Mutating a nanobody against Stage II sporulation protein E

The target is bacterial Stage II sporulation protein E: MYRMHCAEIWGGTRATNEDLSTRALTASLYSNASEGCKGGDIYYFSVCEADMLTRIAIADVVGHGPDVNRIGRWLYDALAAQVNSHEVGDVLARLNRQVVTECGLKAMTTAAVAGFCFADTQLYISYAGHPPLLLWRQDDQCWRPIELKARLEATNLPLGVMKGIPYDQEQIRLVSGDRLFLYTDGLIEAPDAQGQLFGEERLRAILGQVGNESLLHLKQAVLRAIHEHTGGILTHDDMTLIAIEIN

The starting nanobody, numbered sequentially rather than by an antibody scheme: EVQLVESGGGLVQPGGSLRLSCAASGFTISNYLMGWFRQAPGQEREFVALISLSGGKADYSDSAKGRFTISRDNAKNTVYLQMNSLKPEDTGVYFCAALLIENGRVPRDWEFYWGQGTQVTVSS

This is the structural model for those sequences.
Amino acid sequence: MYRMHCAEIWGGTRATNEDLSTRALTASLYSNASEGCKGGDIYYFSVCEADMLTRIAIADVVGHGPDVNRIGRWLYDALAAQVNSHEVGDVLARLNRQVVTECGLKAMTTAAVAGFCFADTQLYISYAGHPPLLLWRQDDQCWRPIELKARLEATNLPLGVMKGIPYDQEQIRLVSGDRLFLYTDGLIEAPDAQGQLFGEERLRAILGQVGNESLLHLKQAVLRAIHEHTGGILTHDDMTLIAIEIN
Amino acid sequence: EVQLVESGGGLVQPGGSLRLSCAASGFTISNYLMGWFRQAPGQEREFVALISLSGGKADYSDSAKGRFTISRDNAKNTVYLQMNSLKPEDTGVYFCAALLIENGRVPRDWEFYWGQGTQVTVSS
Repeated sequence: MYRMHCAEIWGGTRATNEDLSTRALTASLYSNASEGCKGGDIYYFSVCEADMLTRIAIADVVGHGPDVNRIGRWLYDALAAQVNSHEVGDVLARLNRQVVTECGLKAMTTAAVAGFCFADTQLYISYAGHPPLLLWRQDDQCWRPIELKARLEATNLPLGVMKGIPYDQEQIRLVSGDRLFLYTDGLIEAPDAQGQLFGEERLRAILGQVGNESLLHLKQAVLRAIHEHTGGILTHDDMTLIAIEIN
Repeated sequence: EVQLVESGGGLVQPGGSLRLSCAASGFTISNYLMGWFRQAPGQEREFVALISLSGGKADYSDSAKGRFTISRDNAKNTVYLQMNSLKPEDTGVYFCAALLIENGRVPRDWEFYWGQGTQVTVSS
């Protein structure tokens, strides 16, 4: 298990199947590109210089063009430049301005950025068009999505679509034993032989069956279920998941 | 059938103005991010302007800023592009585009719906 210390940043776009920990949390993650393709999925962890903020991010470059991996690496570096802010909505707003200015729609990217502040035990979370994080509460043992407050006008759009988009954030208290599950669309968009997608309902059902098991077993159960659903053929997209437990 | 039909293009002298319209049928634009793109011969389509669902926010390419204004009228199911101070480099086919927004999100298999385009020619 890789232990992260203050001022450390860990992540990337390359294939990985690893466990890591910070002062505040333990994580088990998997990321892999579709066969014969370079990946556009991004996974990111950081610990601030004061060892008070752990940041987690996941992103999926879903725009046009052949350079999704290069764009992913550029976005990873842009995330790393903002390691000390726990205003995660502002992080996404700044990233969006950079993506729109530098790349535009061909680098359209869904992202989720979270920060866990050790001092007040608060999780800050914001989305840019990304599937909501799933939260498991130790005391009720049930998985629920973390939803941002709904708006009538489009907010929280994917990065690269439009300048000046506001990014809402939610703040929730977590306690030891609470869990988070982050994923890219490749998991839920995995098709079976008839083209039926795996979908969020199947994902939440698997997580419900194994919610109290180790993070490694949870990761393995999800990956096994997707592998069975597709018949073992994973050519549709990249897949990334991050399972987290608050220490 | 879902359709976007552009109109209002034409021939105009440099410094002139045109107002493009995009009428939608087969769906209501109230749940769509609406935009304009343009394409010169032999070139890729390029972004010109986008407007939010309510019309409260608009975004422009660098070449369009200060000269073009996008607007929408959800009651008339129509999107507009007012183009002022036109230049020869604005010449091209202008396409209306729609992107569905569901519950504040872009669907997982997003794509723009496109109109057929209207020709704009800026020539002295």

All structures and outcomes here are computed predictions, and none has been checked in the lab.

1. Mutating serine 54 to tryptophan and lysine 57 to arginine, both in the binder's CDR2 loop, is predicted to improve binding. Serine hydrogen-bonds to target Glu153, whereas tryptophan lies against both Leu152 and Glu153 and bonds to the Leu152 backbone. Arginine keeps lysine's bond to the target's Gly164 backbone and also reaches Pro166. Either mutation could be responsible, and both enter the baseline, the best design so far.

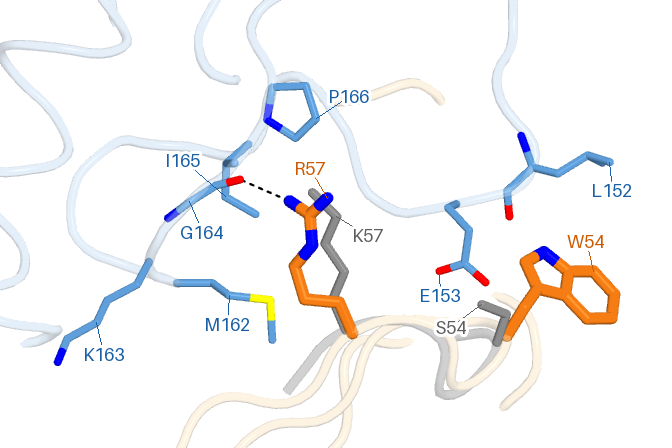
Serine 54 to tryptophan and lysine 57 to arginine near target Leu152, Glu153 and Gly164, with old side chains gray, new ones orange and target residues blue. Only one of the repeated predictions is pictured each time, with dashes for its possible hydrogen bonds; only those that persist from model to model count as bonds in the text.

2. With glycine 104 to asparagine in CDR3, the variant ranks higher. A backbone hydrogen bond to target Gly129 gives way to contact with Asn156. Asparagine may help by offering a polar side chain to a polar neighbor, or by making the loop less floppy. The mutation is kept.

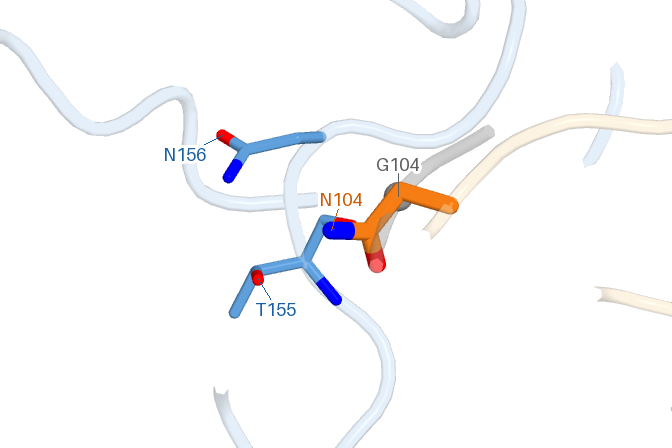
Glycine 104 to asparagine beside target Thr155 and Asn156.

3. Combining tryptophan 54 to aspartate with asparagine 104 to glycine is far inferior by the score. The side chains that meet target Leu152, Glu153 and Asn156 are removed together, and the nanobody can no longer be placed reliably. The baseline stays.

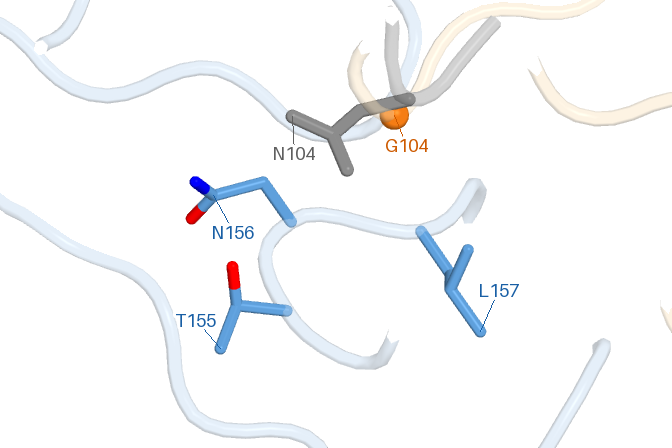
Asparagine 104 to glycine beside target Thr155, Asn156 and Leu157.

4. On its own, tryptophan 54 to aspartate ranks lower than the baseline. Aspartate loses the contact with target Leu152 and only grazes Glu153, which also loses its hydrogen bonds from binder Ser52 and Gly56. A short acid probably sits poorly beside a glutamate. The drop is smaller than in variant 3, suggesting that glycine 104 adds to the cost there.

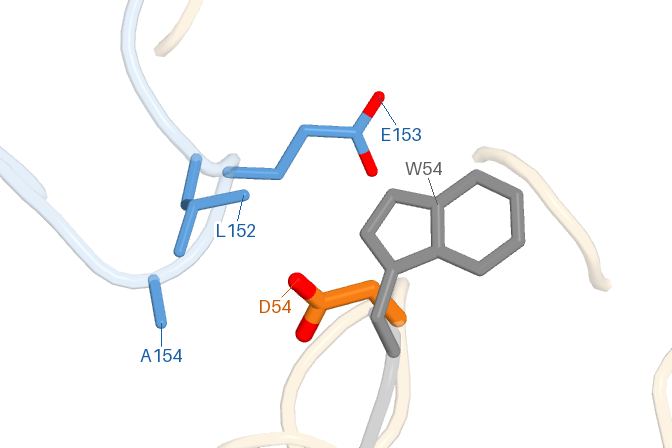
Tryptophan 54 to aspartate near target Leu152, Glu153 and Ala154.

5. When tryptophan 54 to aspartate is paired with tryptophan 110 to phenylalanine in CDR3, the modelled interface deteriorates sharply. In the baseline, Trp110 rests against target Val62 and Met108; the variant has no dependable binding position. Since aspartate alone costs less, the smaller ring appears to add harm, perhaps by covering less of this hydrophobic patch.

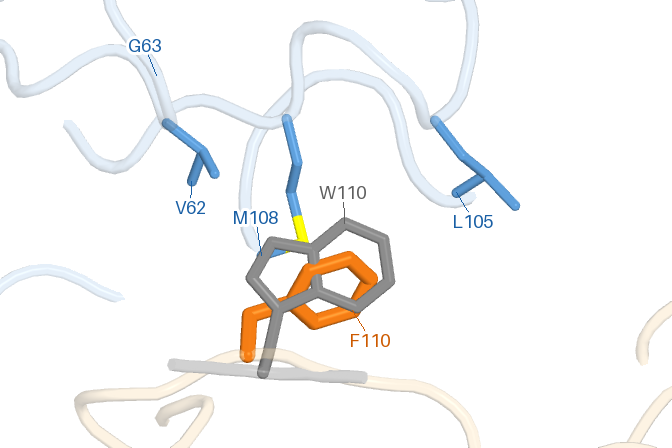
Tryptophan 110 to phenylalanine near target Val62, Leu105 and Met108.

6. Changing aspartate 109 to arginine in CDR3 is predicted to impair binding severely. The aspartate has no lasting contact with the target, and the variant's placement is uncertain, so contacts do not explain the result. Reversing the charge might disturb the loop's own shape.

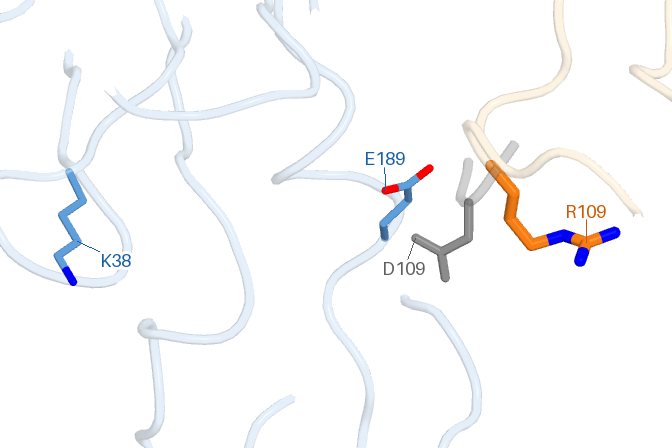
Aspartate 109 to arginine with target Lys38 and Glu189.

7. A variant with leucine 53 to lysine in CDR2 and phenylalanine 112 to serine in CDR3 ranks far lower. Leucine brushes target Glu153 and phenylalanine leans on target Leu105, but neither replacement holds a contact. The nanobody shifts, and its Trp54 loses the bond to the target's Leu152 backbone. Both mutations make a hydrophobic position polar, and their effects cannot be separated.

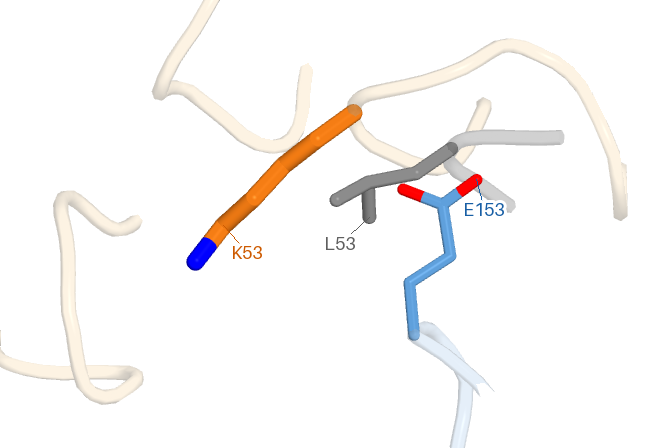
Leucine 53 to lysine beside target Glu153.

8. Swapping leucine 99 to phenylalanine in CDR3 is far inferior by the score. Leucine makes only glancing contact with target Met108, and with phenylalanine no convincing complex emerges. The rigid ring may be too bulky for the space available.

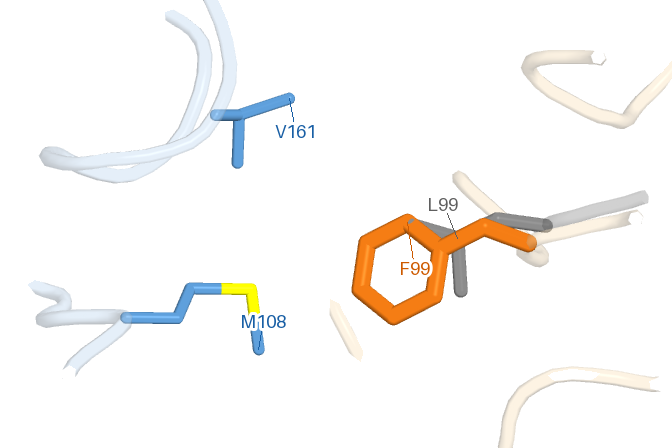
Leucine 99 to phenylalanine near target Met108 and Val161.

9. Together, leucine 53 to tyrosine in CDR2 and leucine 100 to proline and valine 106 to leucine in CDR3 are predicted to improve binding greatly. Position 53 goes from skimming target Glu153 to lying against Ala154 and Leu157, a nonpolar surface suited to a ring. Position 106 moves from target Pro158 to Val62 and Met108, while position 100 has no persistent contact before or after. Target Leu105 now meets binder Phe47 instead of Phe112. No single mutation can be credited from this comparison, and all three join the baseline.

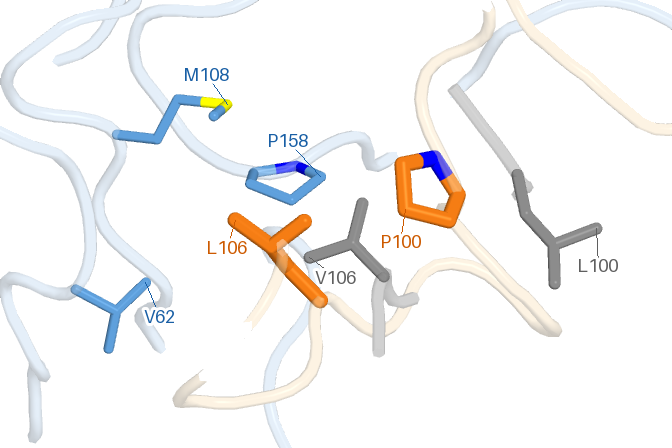
Valine 106 to leucine and leucine 100 to proline with target Val62, Met108 and Pro158.

10. After the CDR2 mutation aspartate 59 to isoleucine, the modelled interface deteriorates badly. Aspartate sits against target Met162 and Lys163 and hydrogen-bonds to the Lys163 backbone. Isoleucine's branched hydrocarbon cannot make that bond, which may be why the variant has no trustworthy fit.

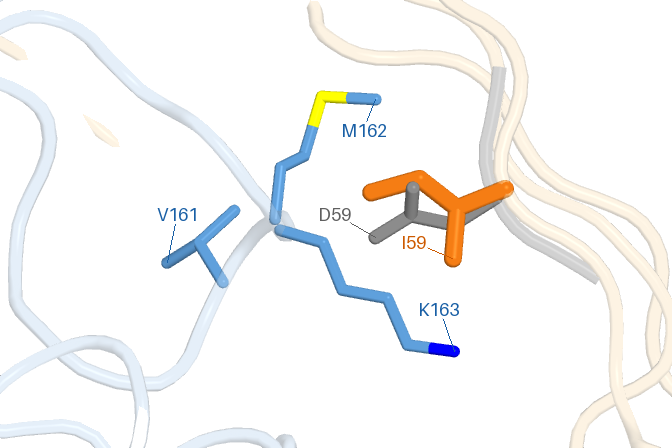
Aspartate 59 to isoleucine, laid onto the baseline's pose, near target Val161, Met162 and Lys163.

11. The CDR3 mutation isoleucine 101 to leucine is superior by the score. Isoleucine touches target Pro158 and Val161, while leucine keeps only Pro158, and binder Tyr53 loses touch with target Leu157. These losses do not explain the gain, though the different branching may fit more comfortably. Leu101 is carried forward.

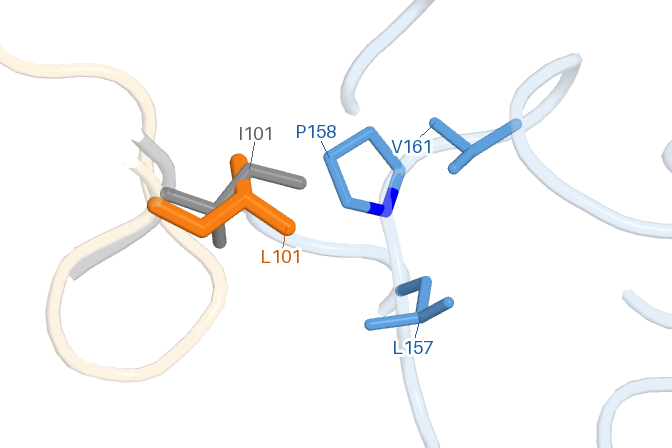
Isoleucine 101 to leucine near target Leu157, Pro158 and Val161.

12. With leucine 106 to methionine, the design ranks lower. In the current baseline leucine rests on target Met108, and methionine also reaches Val62, Thr110 and Pro158. However, binder Arg105 loses its salt bridge to target Asp185, and binder Trp54 loses a backbone bond to target Glu153. The longer side chain seems to gain its contacts at the expense of more useful ones.

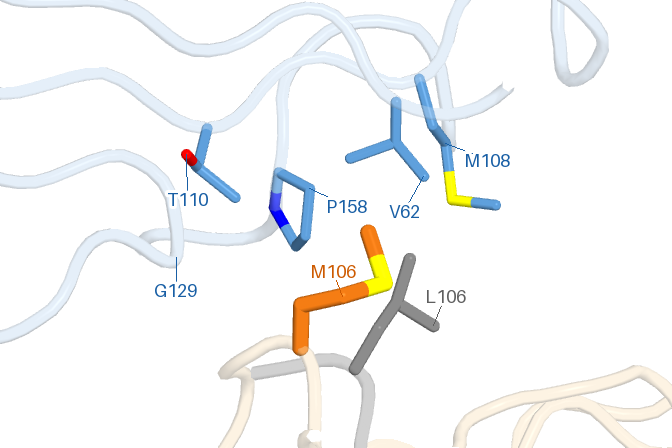
Leucine 106 to methionine among target Val62, Met108, Thr110 and Pro158.

13. Mutating aspartate 59 to glutamine is predicted to impair binding. Glutamine still meets target Met162 and bonds to the backbone of both Val161 and Lys163, but no longer nestles against Lys163. Retaining hydrogen bonds may explain why it costs less than isoleucine, while aspartate's shorter reach or negative charge may better suit the lysine's surroundings.

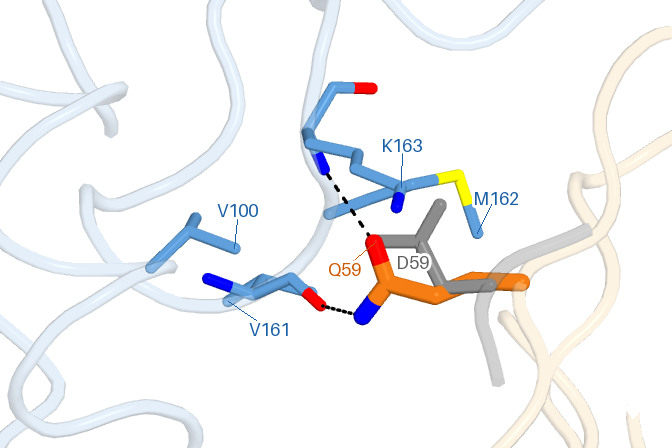
Aspartate 59 to glutamine near target Val161, Met162 and Lys163.

14. Reverting tyrosine 53 to leucine ranks far lower. The contact with target Ala154 disappears, and in CDR3 binder Leu99 and Leu101 come away from target Val161 and Pro158. This isolates Tyr53 as important to the baseline and suggests that its ring helps seat the nanobody beyond its own loop.

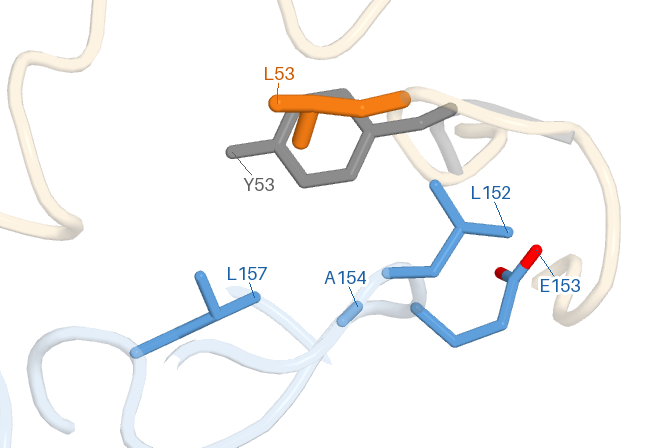
Tyrosine 53 to leucine near target Glu153, Ala154 and Leu157.

15. The combination of tryptophan 54 to serine, arginine 57 to tyrosine and leucine 101 to isoleucine is inferior by the score. Serine gives up target Leu152 and hardly reaches Glu153. Tyrosine lies along target Met162, Ile165 and Pro166 but lacks arginine's bond to Gly164, and isoleucine regains target Val161. The added nonpolar contact apparently fails to repay the lost hydrogen bonds, though no one mutation can be blamed.

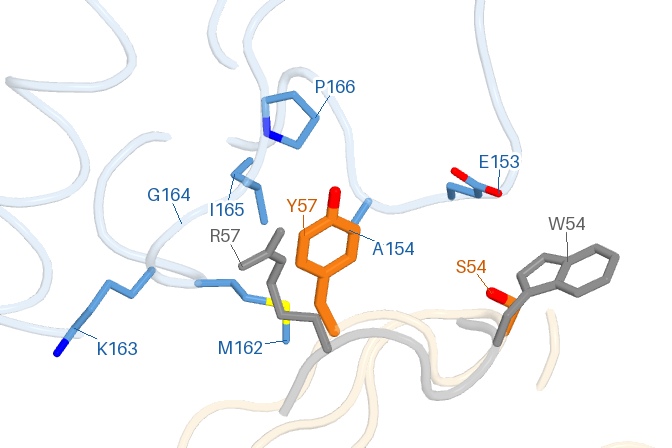
Arginine 57 to tyrosine and tryptophan 54 to serine near target Glu153, Met162, Gly164 and Pro166.

16. Making arginine 57 to proline, alanine 58 to lysine and aspartate 59 to leucine at once is predicted to impair binding severely. In the baseline this CDR2 stretch runs along target Met162, with Ala58 just touching it and its two neighbors bonding to the target backbone at Gly164 and Lys163. Proline and leucine side chains cannot supply those bonds, a plausible reason why the variant finds no well-defined position.

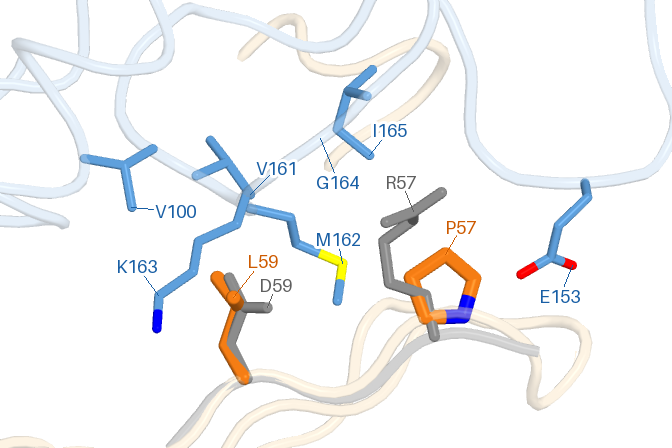
Arginine 57 to proline and aspartate 59 to leucine, laid onto the baseline's pose, near target Met162, Lys163 and Gly164.

17. With arginine 57 to tryptophan, arginine 105 to asparagine and tryptophan 110 to lysine, the modelled interface deteriorates greatly. The variant removes the arginine that bonds to target Gly164, removes the charge that pairs with target Asp185 and Glu200, and puts a charge where a ring covers target Met108. Any of these could matter, and the complex is too uncertain to show new contacts.

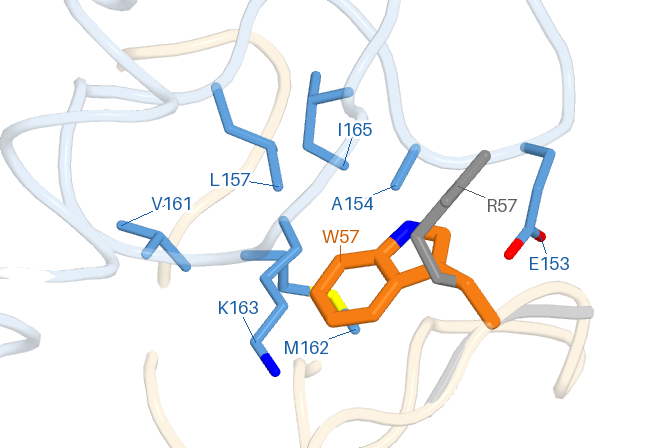
Arginine 57 to tryptophan, laid onto the baseline's pose, near target Glu153, Met162, Lys163 and Ile165.

The best design is variant 11, which ranks far higher than the start. Its new residues are Tyr53, Trp54, Arg57, Pro100, Leu101, Asn104 and Leu106.

Its sequence is: EVQLVESGGGLVQPGGSLRLSCAASGFTISNYLMGWFRQAPGQEREFVALISYWGGRADYSDSAKGRFTISRDNAKNTVYLQMNSLKPEDTGVYFCAALPLENNRLPRDWEFYWGQGTQVTVSS

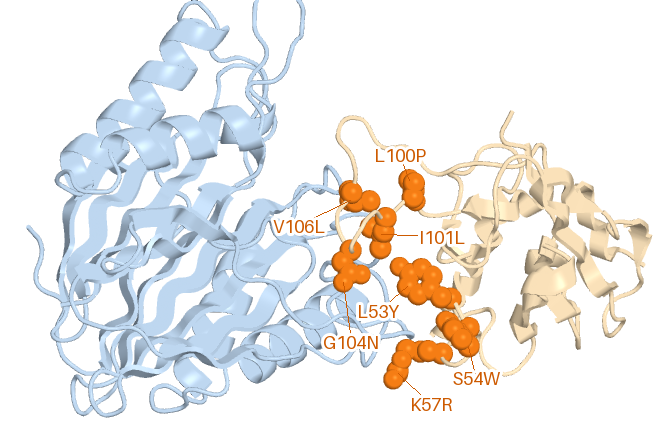
The whole final complex, with the target pale blue, the binder pale orange and side chains that differ from the start as orange spheres.

The predictions favor a CDR2 that combines aromatic bulk with hydrogen bonds to the target's backbone. Tyr53 and Trp54 cover the target from Leu152 to Ala154, while Arg57 and Asp59 lie against target Met162 and bond to Gly164 and Lys163. Single mutations support the choices at 53, 54 and 59; Arg57 is only ever changed alongside other residues.

In CDR3, they favor leucines at 99, 101 and 106 and tryptophan at 110, facing the hydrophobic surface of target Met108, Pro158 and Val161. Polar residues complete the modelled interface, with binder Asn104 at target Thr155 and Asn156, and binder Arg105 pairing with target Asp185 and Glu200.

The changes to avoid are leucine at 53, an acid at 54, loss of the aspartate at 59, a bulky ring at 99, methionine at 106 and charge reversal at 109. Touching more of the target is not enough to rank higher, so judge each new contact by what it displaces.